Interviewer: The target is a putative quorum-sensing-regulated virulence factor from Bacteroidia, or possibly one domain of it: MSKGRYDNDEMPFGKHRGTKMANVPAQYLKYIYDEGIVSIKRWNDVYWYIRDNMDAIEKELNEQKS

The starting design is an antibody Fv with VH and VL chains: VH: QVQLVQSGAEVKKPGSSVKVSCKASGGSLNDYALSWVRQAPGQGLEWMGGIVLFYEITNYAQKFQGRVTITADESSAYMELSSLRSEDTAVYYCATKPVSRPRFPFQYWGQGTLVTVSS VL: DIQMTQSPSTLSASVGDRVTITCRASQNINNNLAWYQQKPGKAPNLLIYKASSLYTGVPSRFSGSGSGTEFTLTISSLQPDDLATYYCQQARFLTTFGQGTKVEVK

The two are predicted to dock like this:
Amino acid sequence: MSKGRYDNDEMPFGKHRGTKMANVPAQYLKYIYDEGIVSIKRWNDVYWYIRDNMDAIEKELNEQKS
Amino acid sequence: QVQLVQSGAEVKKPGSSVKVSCKASGGSLNDYALSWVRQAPGQGLEWMGGIVLFYEITNYAQKFQGRVTITADESSAYMELSSLRSEDTAVYYCATKPVSRPRFPFQYWGQGTLVTVSS
Amino acid sequence: DIQMTQSPSTLSASVGDRVTITCRASQNINNNLAWYQQKPGKAPNLLIYKASSLYTGVPSRFSGSGSGTEFTLTISSLQPDDLATYYCQQARFLTTFGQGTKVEVK
């Protein structure tokens, strides 16, 4: 079973490739998760990072909308 | 509303490549996720892959990984399929959905491009 | 990839009939299900998104229902203009389509 990424690991693809995971914008992470670009079968370690941090991601997005 | 106009029909030999274009008007592809969907004669719709220009993402169905390349700029998208075989005979569609609405389905479709692969 | 299975593959009905088409997802997709209509020689047209929301300009005789893994497209009174092939599509994950349901006149 793959382990998820950690905050200091780098985003491995796309617009934010090379950015530390903790610094990847919440909107971008939510987008790739919601669109199925990452999944158990595709970019599994990014998928688990997002799942593990989804509460924080969604809280940040809700605060931006208010 | 974006309108999508695709390049014309093509006849190709097995082993060759094809590149189909999709031109957007009435909007910028920066605002859309664009996908390529094909339909073999008498068959259903098959998603091949897509590009999200704004987020610099390309993604391919596993079946086509290694044979398909999707590129785009703000006005046009391209799909290149290599190592063609007779099973690749199909109508190829480009289709878009808004980047701003994740999980929204494809609302705008090109007219389709018939690619025929025969010896 | 998520499999989407439609039933039936072909459906014969008379004008005025109530028509029901079923779509099953291999995994939970919540309400992230769309329906498309495709007429011969034409690109697909979006009918329904989010399982039950009618897309702009679609006649009210079309409706969608379901959530999770099981979904239904209903045409309350079939019209000649509704003779087409219908596809479901899941939008929760990387896009996949059902194999289609062809609706023919009896």

How does it sit?

Designer: Numbering each chain sequentially, VH Y55 lies against helical target residues Y28 and Y31 and hydrogen-bonds, backbone to backbone, with target K15. VH V52, V99 and P102 also meet target Y31, while VH I57 touches target Y28 and I37. Salt bridges join VH K97 to target E35, VH R103 to target D34, and VL D1 to target R42. All structures and binding changes here are computed, not measured.

Interviewer: Call the best design so far the baseline. Does the mutation VH R103K favour binding or disfavour it?

Designer: Neither, by the prediction. Lysine still touches target D34 and keeps the backbone hydrogen bond to target E35, but loses arginine's salt bridge and hydrogen bond to D34. Those appear dispensable. A tie leaves the baseline unchanged.

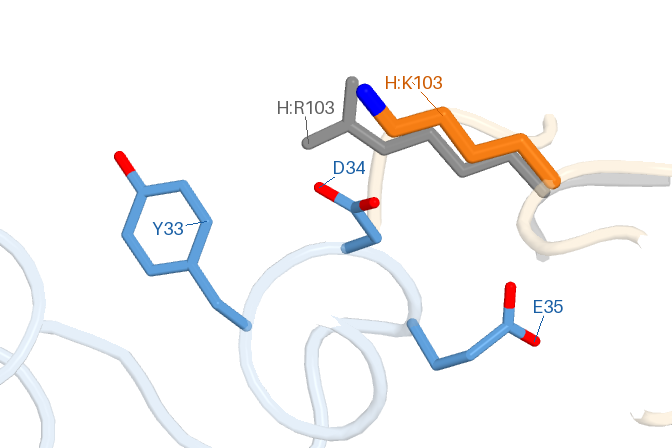
VH R103K beside target Y33, D34 and E35, with the old side chain gray, the new one orange and target residues blue. Throughout, dashed lines are the polar contacts of just the one model drawn; only those that persist from model to model count as bonds in the text.

Interviewer: Could VH I57V + VL F93R boost affinity?

Designer: No, predicted binding stays level. The shorter valine keeps target I37 and trades Y28 for F13. Phenylalanine only grazes target E35 and G36, whereas arginine hydrogen-bonds to the target backbone at Y33 and V38. Other bonds shift too, so gains and losses may cancel.

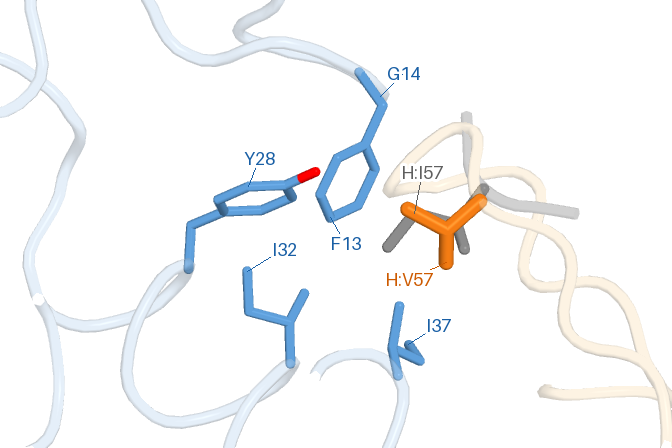
VH I57V near target F13, Y28 and I37.

Interviewer: Is VH Y55R + VH R103K tolerated without loss of affinity?

Designer: No, predicted affinity falls sharply, and no reliable binding arrangement emerges. Since VH R103K alone is neutral, suspicion falls on VH Y55R, which puts a flexible, charged side chain where a ring meets target Y28 and Y31.

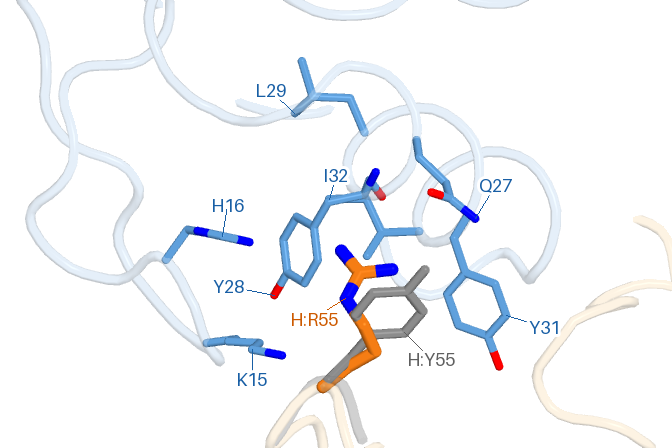
VH Y55R laid onto the baseline pose, near target K15, Y28 and Y31.

Interviewer: What is the expected effect of VH Y55F + VL F93I?

Designer: It is expected to diminish binding. VH 55 loses its hydroxyl, and VL 93 loses the ring skimming target E35 and G36. The variant's placement is too uncertain for contacts to explain the loss.

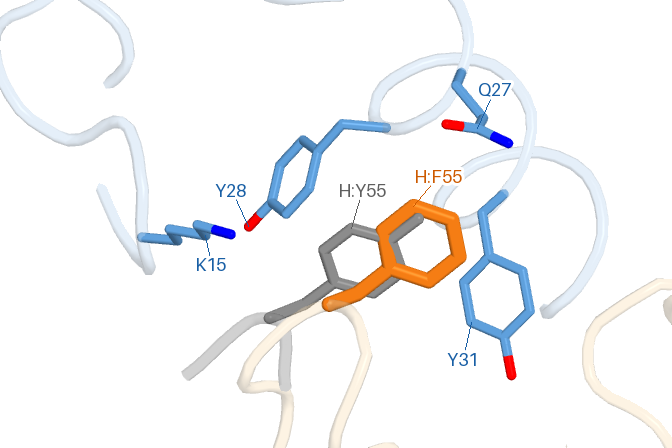
VH Y55F with target K15, Y28 and Y31.

Interviewer: True or false: VH I57P + VH R103D binds less tightly than the baseline.

Designer: True, far less tightly in the prediction, with no dependable pose. Proline may distort the loop that meets target Y28 and I37, and aspartate may repel target D34 and E35. Either could be responsible.

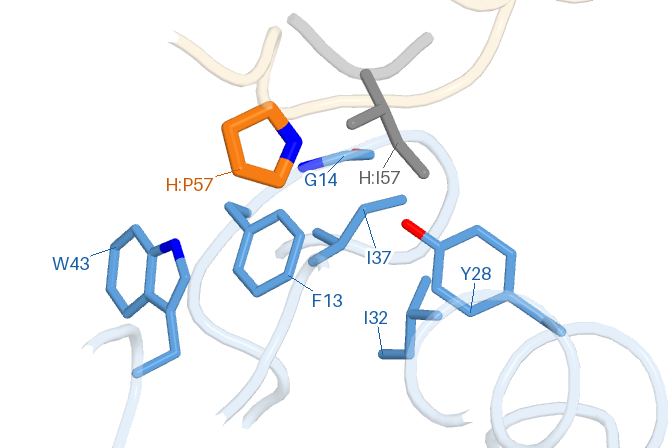
VH I57P laid onto the baseline pose, near target F13, Y28 and I37.

Interviewer: Does VH F54V + VL N31D hold the target more tightly?

Designer: Seemingly not; its modelled grip stays similar. VH 54 gives up its backbone hydrogen bond to target K15 and now just brushes it, while VL 31 makes no lasting contact either way. The phenylalanine ring appears unnecessary.

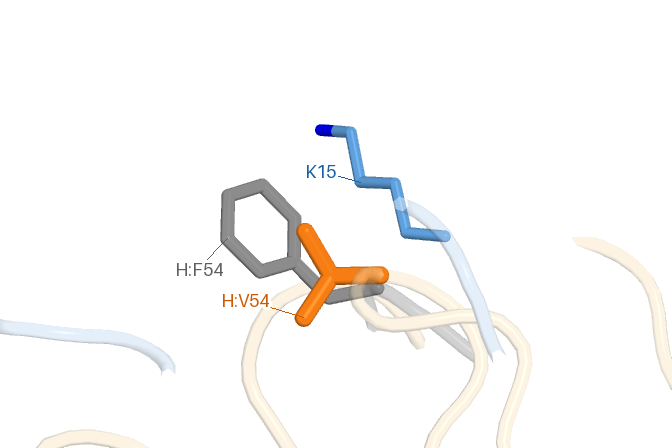
VH F54V beside target K15.

Interviewer: Does VH E56Q + VH R103F favour binding or disfavour it?

Designer: Neither, as computed. Glutamine rests on target K15 as glutamate does, though VH F54 loses its bond there. The new phenylalanine keeps the contact with target D34 and the backbone bond to target E35, again suggesting that VH 103 needs no positive charge.

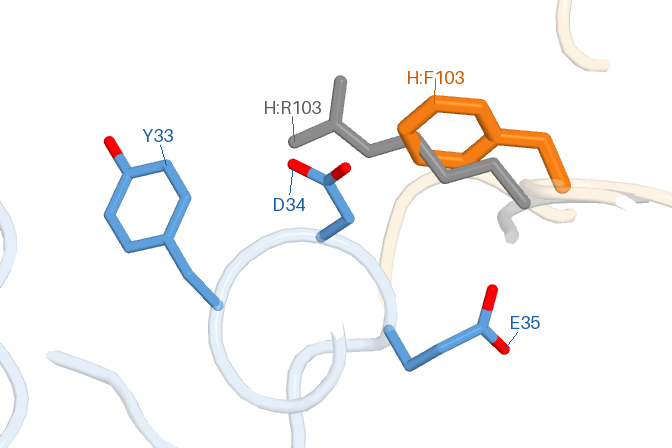
VH R103F with target Y33, D34 and E35.

Interviewer: Could VL F93H + VL L94M strengthen binding?

Designer: No, it is predicted to stay level. Histidine, like phenylalanine, hardly reaches target G36, and methionine takes over leucine's contact with target R42. Neither seems to add anything.

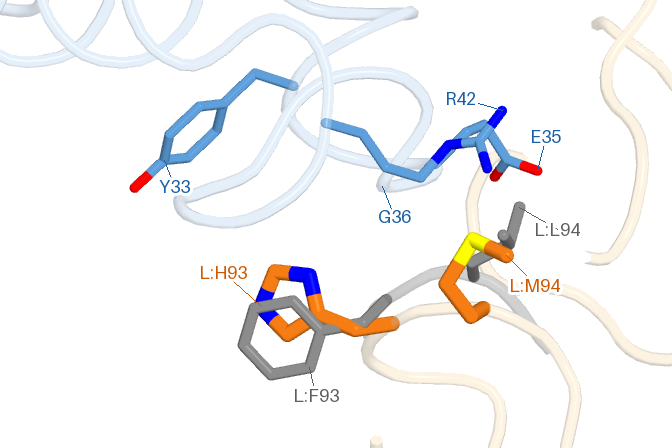
VL F93H + VL L94M near target E35, G36 and R42.

Interviewer: Is VH F54E + VH Y55D tolerated?

Designer: No, much of the predicted affinity is lost, and the binder cannot be placed with confidence. Both original residues bond to target K15 through their backbones. Acids might suit that lysine, but a small, charged aspartate is probably a poor substitute for the ring against target Y28 and Y31. This trial cannot separate the mutations.

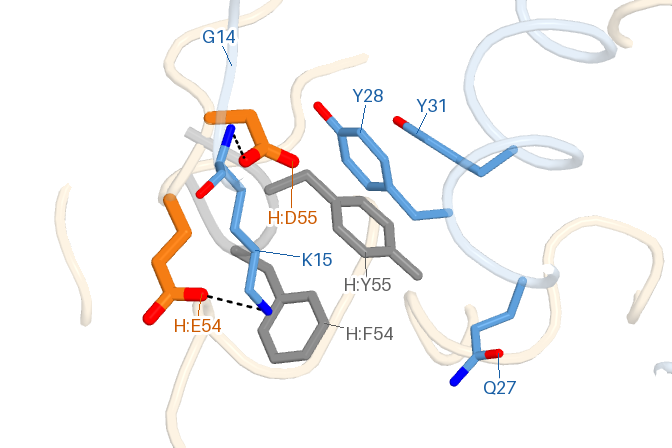
VH F54E + VH Y55D with target K15, Y28 and Y31.

Interviewer: What should we expect from VH F54E + VL N30G?

Designer: Enhanced binding is expected, and both enter the baseline. Glutamate forms a salt bridge with target K15 in place of the backbone hydrogen bond. That charge pairing is a plausible cause, although VL 30, without steady contact before or after, could contribute through loop shape.

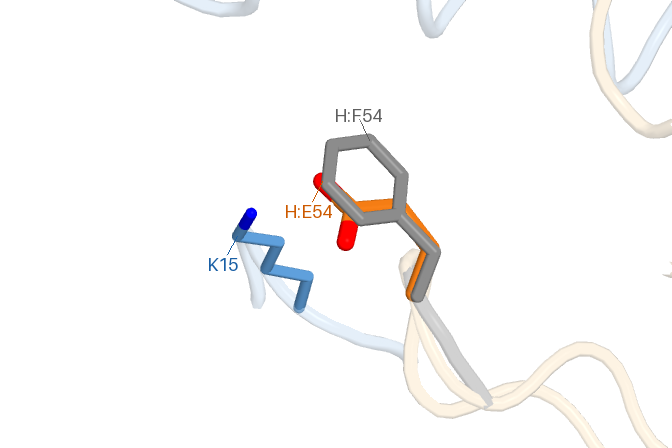
VH F54E beside target K15.

Interviewer: True or false: VH Y55K binds less tightly than this new baseline.

Designer: True, the predicted loss is large, and no trustworthy pose remains. Here the mutation stands alone. Lysine presumably cannot replace the broad aromatic face that tyrosine offers target Y28 and Y31, and burying its charge would be costly.

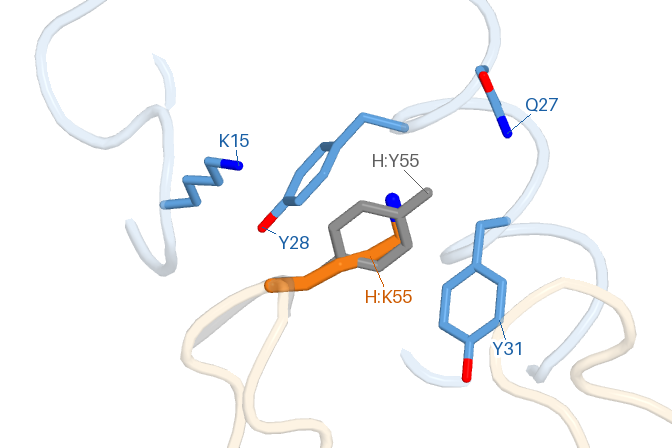
VH Y55K laid onto the baseline pose, near target K15, Y28 and Y31.

Interviewer: Does VL F93L hold on more tightly?

Designer: Yes, its modelled grip tightens, so it joins the baseline. Where phenylalanine only skims the surface, leucine settles against target E35 and I37, and its backbone hydrogen-bonds to E35. VH E56 also gains target G14, and VL L94 gains target G36. The smaller, branched side chain may let the surfaces close together.

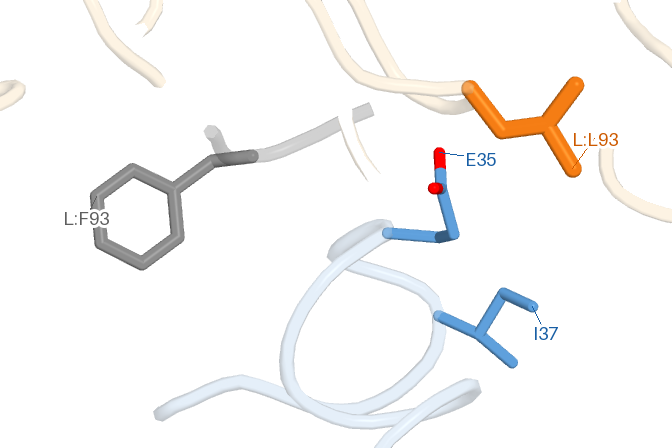
VL F93L with target E35 and I37, the old binder laid onto the new pose.

Interviewer: Does VH R103Y + VL L93R favour binding or disfavour it?

Designer: It disfavours predicted binding. Tyrosine hydrogen-bonds to target K30 and D34, but the D34 salt bridge and the backbone bond to E35 go. Arginine reaches the target backbone at Y33 and V38, abandoning leucine's hold on E35 and I37. VH I57, VH P102 and VL L94 also lose packing, which the new polar bonds apparently cannot repay.

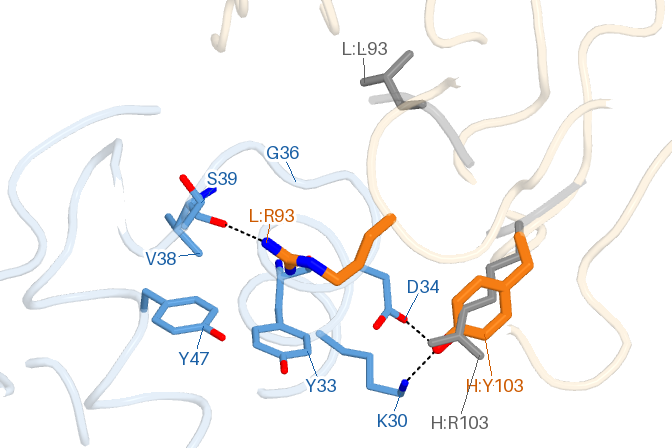
VH R103Y + VL L93R near target K30, Y33, D34 and V38, the old binder laid onto the new pose.

Interviewer: Could VH Y55F + VH R101I boost affinity?

Designer: No, it is predicted to reduce it. Phenylalanine keeps tyrosine's contacts with target K15, Y28 and Y31, and VH 101 has no stable contact in either form, so the contacts leave this unexplained. The missing hydroxyl or an indirect effect of losing arginine could matter.

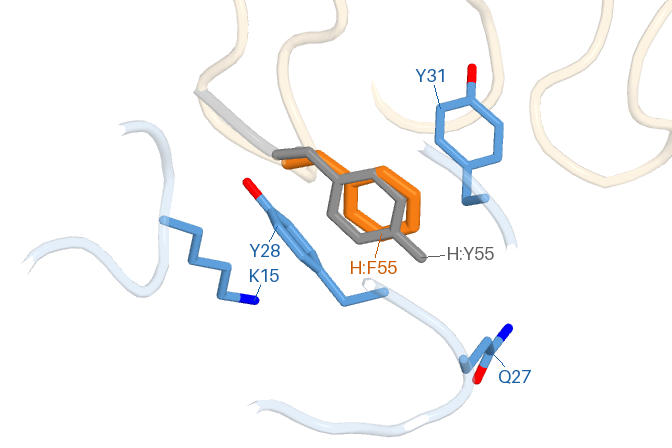
VH Y55F beside target K15, Q27, Y28 and Y31.

Interviewer: Is VH A33S + VL L94I tolerated?

Designer: Yes, with computed affinity about unchanged, so the baseline stays. Serine, like alanine, only grazes target Y31. Isoleucine keeps leucine's contacts with target E35, G36 and R42 but loses I37, perhaps offset by a new backbone bond between VL L93 and target E35.

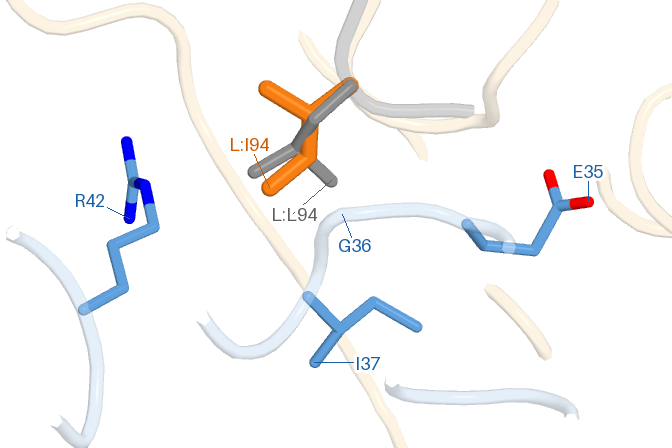
VL L94I with target E35, G36, I37 and R42.

Interviewer: What is the expected effect of VH T58I + VL R92Q?

Designer: It is expected to enhance binding, and both are carried forward. Arginine lies against target E35 and G36 without a salt bridge; glutamine keeps E35 and hydrogen-bonds to the target backbone at D34. VL L93 also gains a backbone-to-backbone bond with target E35. The shorter amide may fit better, but VH 58, though it forms no steady contact, could help indirectly.

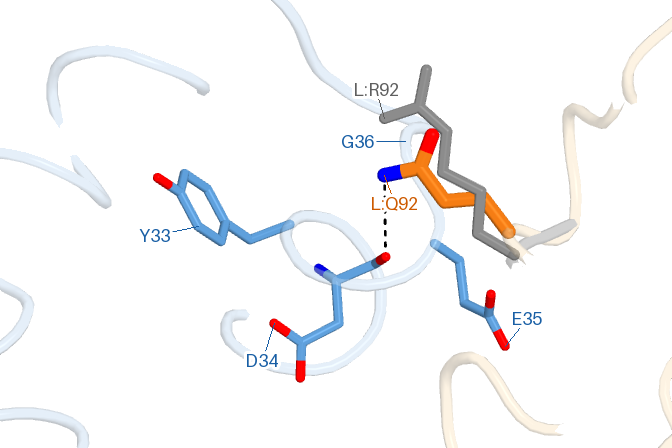
VL R92Q near target D34, E35 and G36.

Interviewer: True or false: VH R103M + VL N32V binds less tightly than the baseline.

Designer: False; it is predicted to bind more tightly and becomes the baseline. Methionine keeps the packing against target D34 and the backbone bond to target E35, without arginine's polar bonds to D34. VL 32 has no persistent contact either way. No new contact explains the gain; methionine may be easier to bury, or valine may steady its loop.

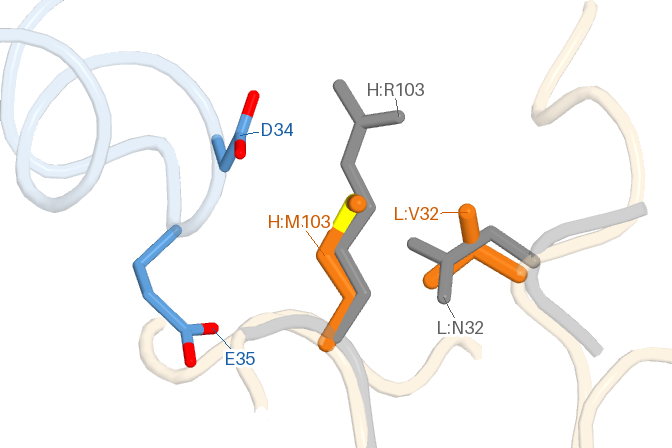
VH R103M + VL N32V with target D34 and E35.

Interviewer: Does VH Y55W + VH R101D hold on more tightly?

Designer: No, its modelled grip loosens greatly. Tryptophan still meets target K15, Y28 and Y31, but loses a backbone hydrogen bond that tyrosine makes to Y28 in this baseline. VH 101 still lacks steady contact. That hardly explains so large a drop, though the bulkier ring or the charge reversal might.

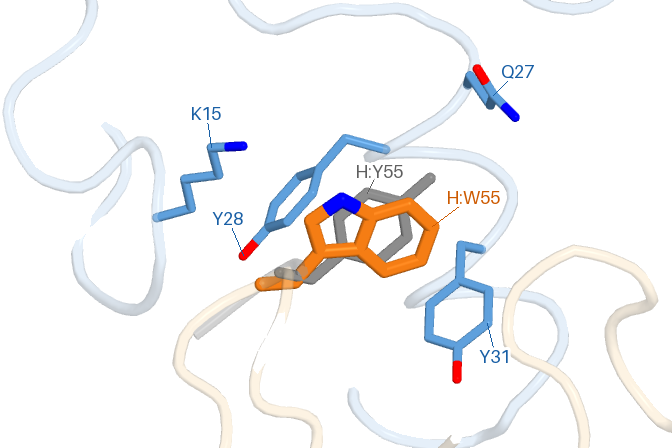
VH Y55W beside target K15, Y28 and Y31.

Interviewer: Which design is best overall?

Designer: The one carrying VH F54E + T58I + R103M and VL N30G + N32V + R92Q + F93L. It is predicted to bind far better than the start, with a confidently modelled interface: VH: QVQLVQSGAEVKKPGSSVKVSCKASGGSLNDYALSWVRQAPGQGLEWMGGIVLEYEIINYAQKFQGRVTITADESSAYMELSSLRSEDTAVYYCATKPVSRPMFPFQYWGQGTLVTVSS VL: DIQMTQSPSTLSASVGDRVTITCRASQNIGNVLAWYQQKPGKAPNLLIYKASSLYTGVPSRFSGSGSGTEFTLTISSLQPDDLATYYCQQAQLLTTFGQGTKVEVK

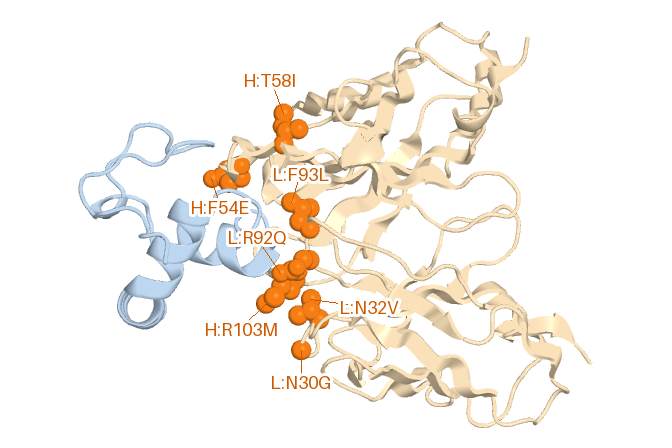
The final complex, with the target pale blue, the binder pale orange and side chains that differ from the start as orange spheres.

Interviewer: What does this target want from a binder?

Designer: The predictions favour tyrosine at VH 55 against target Y28 and Y31, surrounded by nonpolar VH V52, I57, V99 and P102. They favour complementary charges nearby: VH E54 for target K15 and VH K97 for target E35.

Along target D34 to I37, they favour close packing and hydrogen bonds involving the backbone. Leucine at VL 93 has the clearest support, since it improves predicted binding alone. VL Q92 and VH M103, like VH E54, arrive with partner mutations, so their credit is shared. VL 94 accepts several medium-sized nonpolar side chains against target R42.

The predictions argue most strongly against charge at VH 55, and even variants with other rings there fare worse. Proline at VH 57, aspartate at VH 103, replacing VH R101, and trading VL L93 for arginine also deserve caution, though each appears only alongside another mutation.